Mutating a nanobody against a bacterial single-strand binding protein

The target, a single-strand binding protein family member from Pseudomonadota: MLTATITGGLTSFLSTTPEGHRYCTIYSDEARRSVRALVLNDTHAELISKLPKHARLTVTGQLRSKGAIGPSGQTLAYLSIVVQTMKIHGEHQ

The starting nanobody: QLQLVESGGGLVQAGGSMRLSCAASRNIYKYWLGWHRQAPGKQRELVAKISSGSTNYADSVKGRFTISRDNTKNTVYLQMNSLKVEDTAVYYCAAAYYKNMPDYWGQGTQVTVSS

Backbone model:
Amino acid sequence: MLTATITGGLTSFLSTTPEGHRYCTIYSDEARRSVRALVLNDTHAELISKLPKHARLTVTGQLRSKGAIGPSGQTLAYLSIVVQTMKIHGEHQ
Amino acid sequence: QLQLVESGGGLVQAGGSMRLSCAASRNIYKYWLGWHRQAPGKQRELVAKISSGSTNYADSVKGRFTISRDNTKNTVYLQMNSLKVEDTAVYYCAAAYYKNMPDYWGQGTQVTVSS
């Protein structure tokens, strides 16, 4: 199991994957990557749903990589993290 | 990262038309793009999405709404015709690097359809 800690800004609403799992997207300036955070815990989901855009948070959990087909038909990979712990930092808006 | 700003919303009478625009801060060529809406007290729902020339619409808007994109202007549009009171909502532009999983959302623009 690969675990990671990602700190970044919230770029999306809390949404649902096609499989029915809740997620949000975090952009890490340090990694220069977007990572999808899978939010299984109801308390975490409630907290995220109240955050403004670009709110900063740190999540730790299992890192996964999944394949997808891009808009031009190319094969792409995206990163996701199954959230185990979450820390919300200071906020604006 | 990608920033999205919607515009073009406002008040319109039922049966009228309105065009929404979504300006992107970067080239949109590589993103799956879509419009979603959220009416008061309801869940946000997909309205229309566009990929490499392919479009898809919610059943409630088929034949009335048209999504389009202009990659040279980094802009996506939603043309809404034959508007109904039920179309009243905040409309959001969304972009996904991977299909069906929006990563970036705009602030939204209000559309109000009066009878």

The site consists mostly of target strands and their adjoining loops. The nanobody's CDR3 lies across target Y23, T25, R36, L76 and Y78, its CDR1 and CDR2 meet the loop around target P71, and its framework covers target F13. Residues are numbered sequentially along each chain, without an antibody numbering scheme.

All structures and outcomes here are computed predictions, untested by experiment. Each trial is compared with the parent sequence, meaning the best design so far, and its mutations carry forward only where stated.

1. What happens with W32V in CDR1 plus N100V and M101I in CDR3? Prediction: The modelled interface deteriorates sharply, and no reliable binding position emerges. In the parent, W32 rests on target G70 and P71, M101 lies against target T17, P18, Y23 and R36, and N100 only grazes P18. Shorter, branched side chains may fail to span these surfaces.

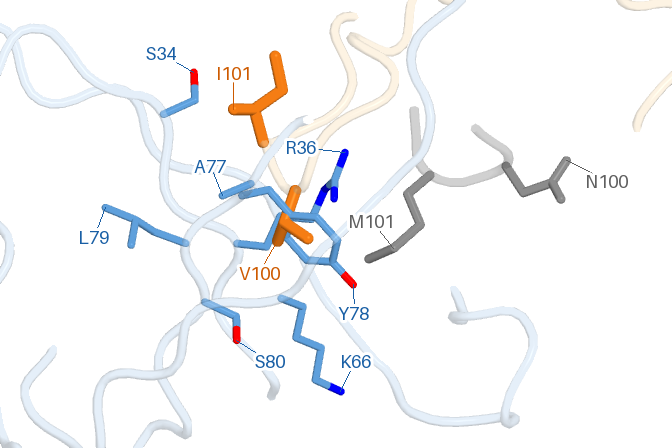
M101I and N100V are overlaid on the parent's pose near target S34, R36 and Y78, with old side chains gray, new ones orange and target residues blue. Throughout, dashed lines are the polar contacts of just the one model drawn; only those that persist from model to model count as bonds in the text.

2. How does CDR3 respond to N100S, P102A and D103G? Prediction: The set is computed to be highly unfavorable, leaving the binding mode uncertain. The parent's P102 backbone hydrogen-bonds to target Y23, while D103 hydrogen-bonds to target T25 and forms a salt bridge with R36. The mutations remove that charge and probably loosen the loop.

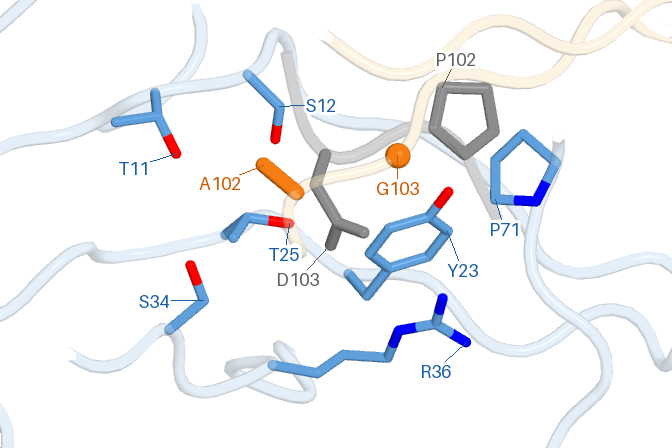
D103G and P102A are shown with target Y23, T25 and R36.

3. What about Y97D, Y98E and M101F, also in CDR3? Prediction: This variant is predicted to bind far more weakly and cannot be placed with confidence. It gives up the rings of Y97, which contacts target L76, and Y98, which contacts target A68 and Y78. It also swaps flexible M101 for a rigid ring, so no single mutation can be blamed.

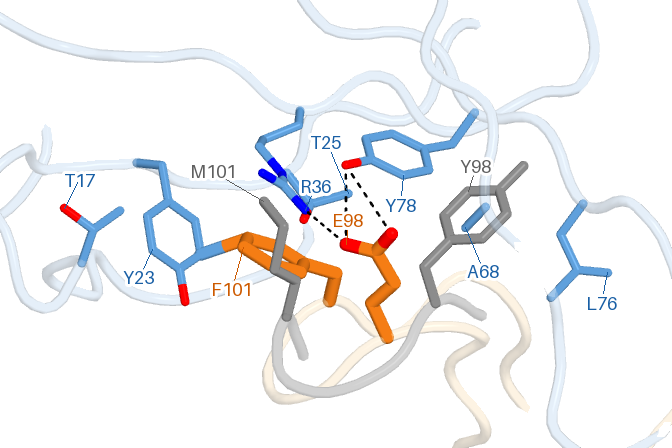
M101F and Y98E appear beside target Y23, R36 and Y78.

4. What follows from K30G in CDR1 with Y98F and D103K in CDR3? Prediction: Together they are predicted to be very harmful, with no dependable complex to inspect. K30 only brushes target P71 in the parent, and Y98F preserves a ring. The likeliest cause is D103K, which puts a positive charge where an acid pairs with target R36.

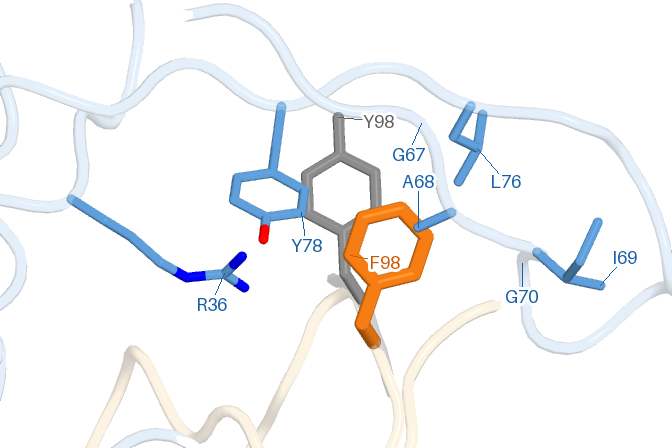
Y98F is superimposed on the parent's pose near target A68, L76 and Y78.

5. How do the CDR3 mutations Y97W, Y98F and M101Q fare? Prediction: They are predicted to diminish binding greatly, and the nanobody's position is unresolved. Both residues facing target L76 and Y78 stay aromatic, which is apparently not enough. Extra bulk at 97 or a polar amide against target P18 and Y23 could be responsible.

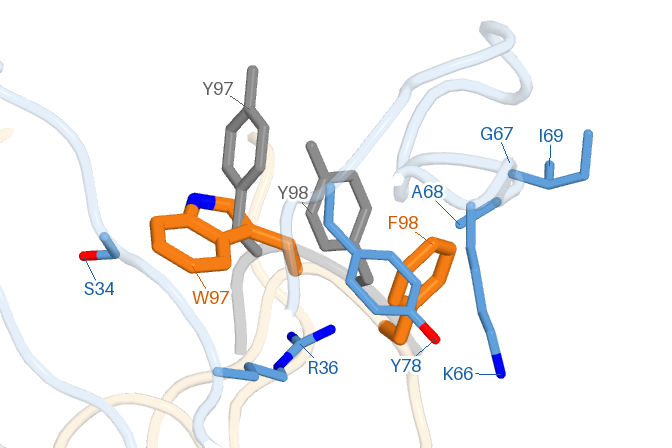
Y98F and Y97W are laid over the parent's pose beside target R36, A68 and Y78.

6. What does D103L do alone in CDR3? Prediction: It is computed to be strongly unfavorable, yielding no trustworthy pose. Leucine resembles aspartate in shape, but its side chain can neither pair with target R36 nor hydrogen-bond to target T25. This spot seems to need the carboxylate's chemistry.

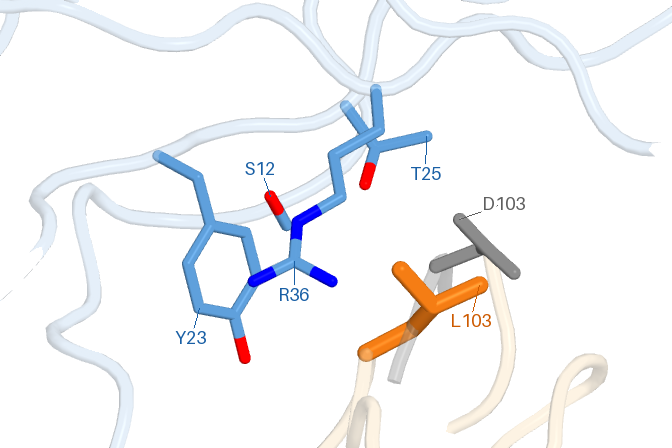
D103L is drawn with target S12, Y23, T25 and R36.

7. What comes of S52M in CDR2 with M101W and D103Q in CDR3? Prediction: Much weaker binding is predicted, without a clear docking arrangement. S52M removes the hydroxyl that bonds to the backbone of target P71, and M101W may crowd target Y23. Glutamine keeps position 103 polar but lacks the charge for a salt bridge.

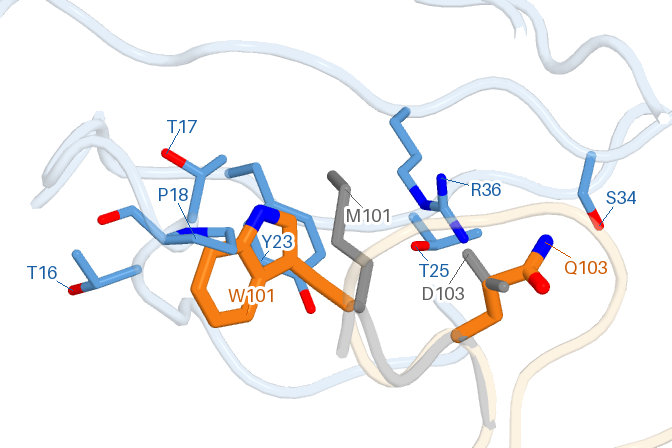
M101W and D103Q are overlaid on the parent's pose near target P18, Y23 and R36.

8. What is the effect of K30D, a charge reversal in CDR1? Prediction: The modelled interface improves, and K30D enters the parent sequence. Where lysine skims target P71, aspartate hydrogen-bonds to target Q74, and the neighboring binder residue Y29 settles against target S72. A short hydrogen-bond acceptor appears to suit this polar edge.

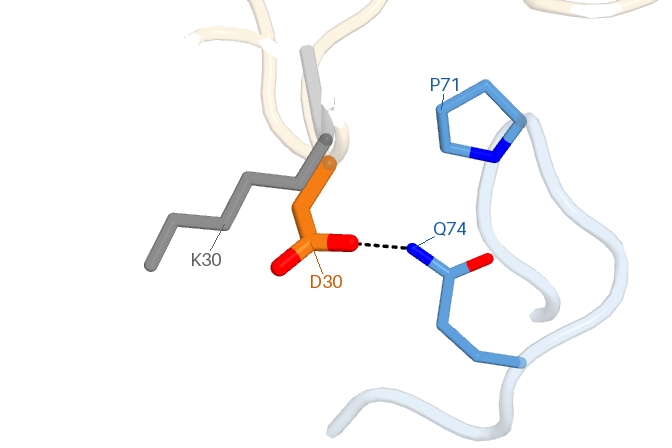
K30D is shown beside target P71 and Q74.

9. How does the nanobody take Y29R in CDR1 with Y97H and Y104R in CDR3? Prediction: The combination is predicted to be severely harmful, and no convincing complex forms. In the parent, Y29 hydrogen-bonds to target S72, Y104 bonds to target S34 and leans on T11, and Y97 lightly touches target R36 and L76. Losing these tyrosines, or adding positive charge near a site containing arginines, may explain the result.

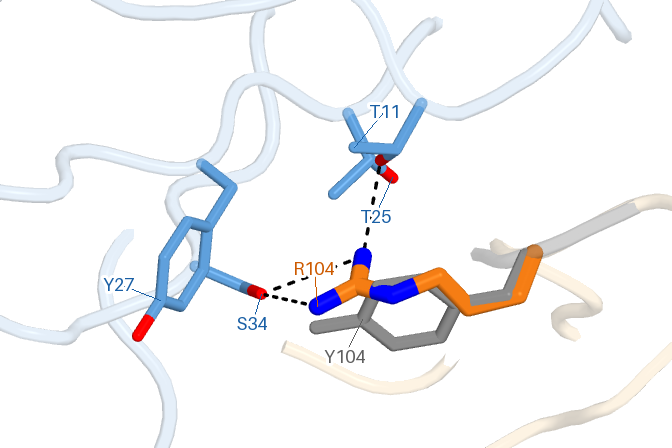
Y104R appears with target T11, T25, Y27 and S34.

10. What if each CDR changes, through W32Y, S52Y and Y98E? Prediction: The variant is predicted to bind far more tightly and becomes the parent sequence. Y32 keeps the packing on target G70 and P71 and adds hydrogen bonds to the I69 and G70 backbone. Y52 trades serine's hydrogen bond for packing against target P71 and S72. E98 still touches target A68, but now forms a salt bridge with R36 and hydrogen-bonds to Y78, where the old ring simply packed. An acid plausibly suits that arginine and hydroxyl, though its contribution is not isolated.

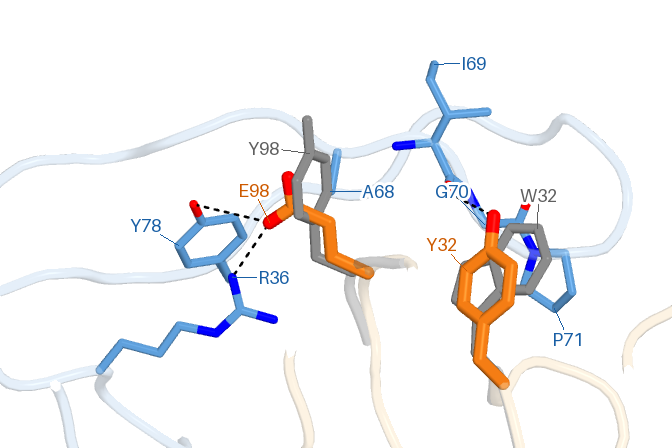
Y98E and W32Y are drawn with target R36, I69, G70 and Y78.

11. What does the CDR1 reversal Y32W change? Prediction: It is predicted to be harmless but no real help, so the parent sequence keeps Y32. Tryptophan covers target G70 and P71 and bonds to the I69 backbone, losing only the bond to G70. Either ring seems adequate, which suggests that the previous gain comes from S52Y, Y98E or both.

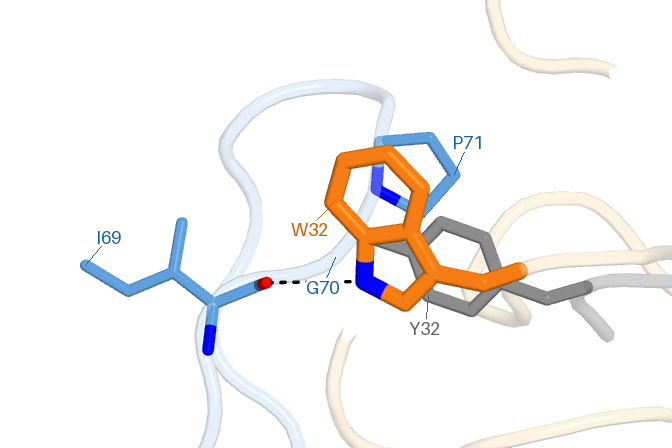
Y32W is shown against target I69, G70 and P71.

12. And Y32W together with Y29I in CDR1 and Y52D in CDR2? Prediction: These are predicted to boost binding, and all three join the parent sequence. Position 29 stays at the fringe of target P71 and S72, W32 bonds to target I69 but not G70, and D52 touches P71 without reaching S72. Elsewhere, binder Y31 gains contact with target L76, binder Y97 meets target Y78, and binder Q1 shifts from target Y27 to S34. Binder D30 and M101 lose hydrogen bonds to target Q74 and R36, respectively. Since Y32W alone is neutral, the benefit probably involves the other mutations, perhaps through this resettling.

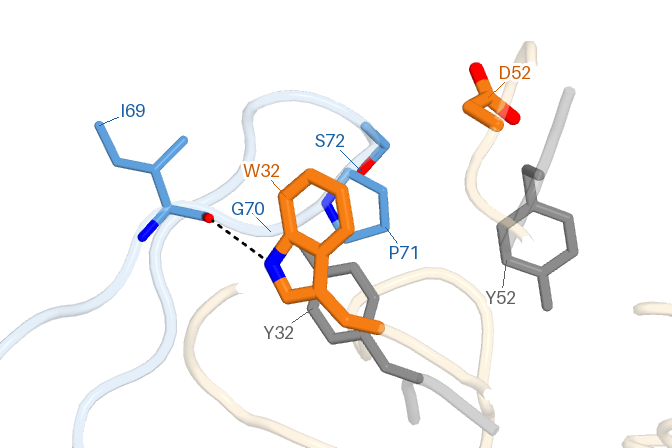
Y32W and Y52D appear beside target I69, G70, P71 and S72.

13. Where do Y31S in CDR1 and Y97R and Y104E in CDR3 lead? Prediction: The modelled interface deteriorates greatly. S31 loses tyrosine's contact with target L76, R97 makes only glancing contacts in place of packing on target L76 and Y78, and position 104 moves from target S34 to T11. Binder W32 also loses its bond to target I69. Stripping aromatic cover from hydrophobic L76 is a plausible contributor.

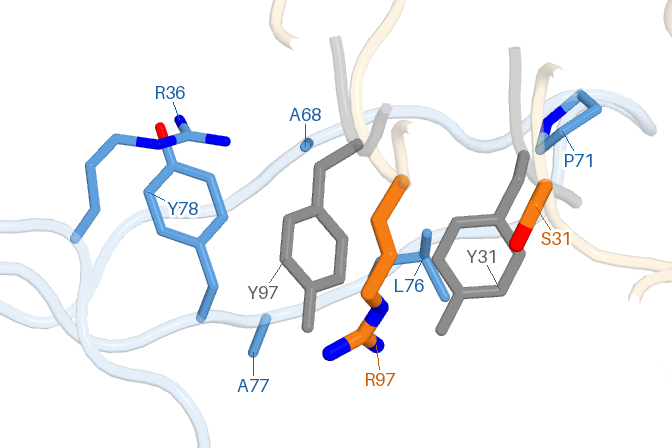
Y97R and Y31S are shown with target R36, P71, L76 and Y78.

14. What results from I29G and D30L in CDR1 with M101S in CDR3? Prediction: The trio is computed to be very unfavorable, and its placement is unreliable. I29 has little target contact to lose, but leucine cannot reproduce the hydrogen bond that D30 now makes to target S72. Serine is probably too small to replace M101 across target T17, P18 and Y23.

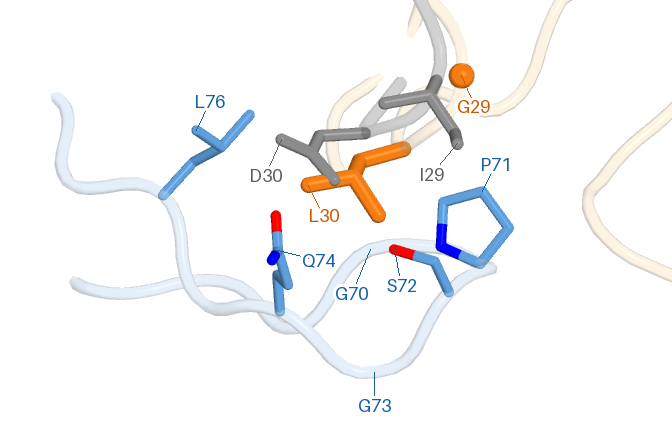
D30L and I29G are superimposed on the parent's pose near target S72, Q74 and L76.

15. How about D52G in CDR2 with A96G and Y97R in CDR3? Prediction: This nanobody is predicted to bind more weakly. G52 lets go of target P71, and R97 retains target L76 but loses Y78, while binder Y31 slips off L76. Neither residue at 96 makes lasting target contact, although glycine could make the loop more mobile.

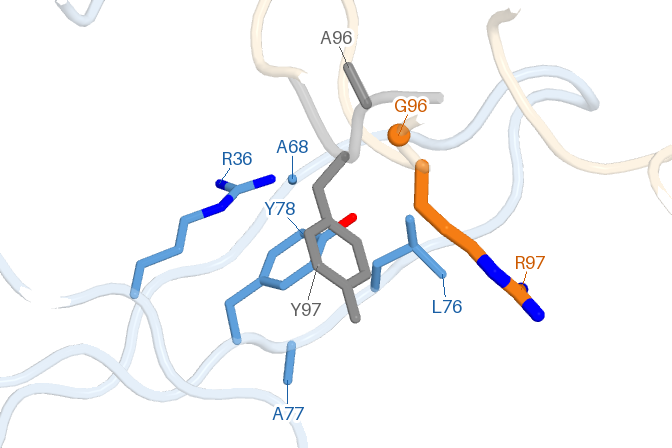
Y97R and A96G are drawn near target A68, L76 and Y78.

16. What does D103A do by itself in CDR3? Prediction: The mutation is predicted to diminish binding steeply. Alanine keeps the backbone hydrogen bond to target T25 but forfeits the salt bridge with target R36. Farther away, binder Y31 and Y97 lose their packing on target L76, and binder D52 leaves target P71. The charge pair may therefore help seat the whole nanobody.

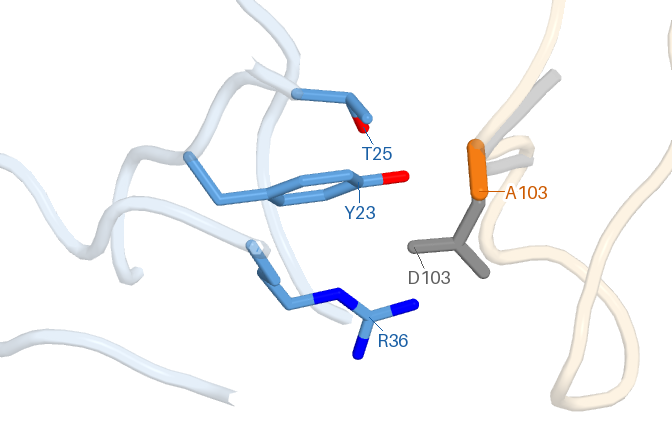
D103A is shown with target Y23, T25 and R36.

17. What happens with D30E in CDR1 plus P102E and Y104A in CDR3? Prediction: The set is predicted to be highly harmful, with no well-defined binding geometry. D30E lengthens a side chain fitted against target S72, Q74 and L76, and Y104A removes the ring resting on target S34. P102E may relax the backbone that bonds to target Y23. These effects cannot be separated here.

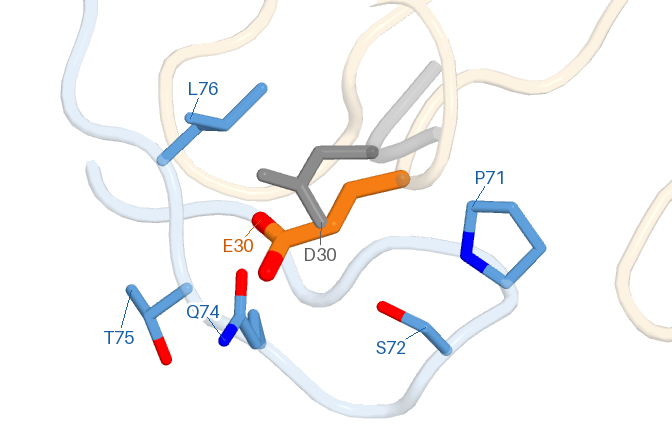
D30E is overlaid on the parent's pose beside target S72, Q74 and L76.

The best design overall comes from trial 12. It differs from the start by Y29I, K30D, S52D and Y98E, has a confidently modelled interface, and is predicted to bind far more tightly than the starting nanobody.

Its sequence: QLQLVESGGGLVQAGGSMRLSCAASRNIIDYWLGWHRQAPGKQRELVAKISDGSTNYADSVKGRFTISRDNTKNTVYLQMNSLKVEDTAVYYCAAAYEKNMPDYWGQGTQVTVSS

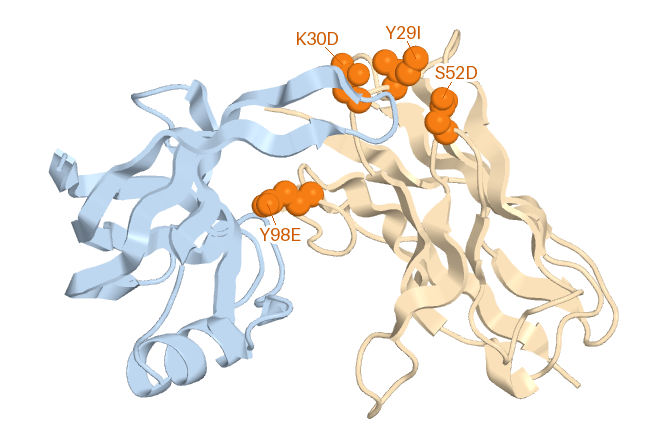
The whole final complex shows the target in pale blue and the binder in pale orange, with side chains that differ from the start as orange spheres.

For this target, the predictions favor acids facing R36. The clearest case is binder D103, where either leucine or alanine alone causes a large predicted loss. Binder E98 reaches the same arginine, though its support comes from combined mutations. Nearby, the favored designs keep flexible, hydrophobic M101 against target T17, P18 and Y23, followed by rigid P102 and aromatic Y104.

Along the target stretch from I69 to Y78, the predictions favor aspartate at binder position 30, tryptophan or tyrosine at 32, and tyrosines at 31 and 97 to cover target L76. Binder positions 29 and 52 accept quite different side chains. Framework residues R44, Y92 and W105 contact target F13, but their importance is untested.

Above all, the predictions argue against removing the charge at binder position 103. They also disfavor replacing Y97, M101, P102 or Y104, with the caution that those residues are only ever changed alongside others.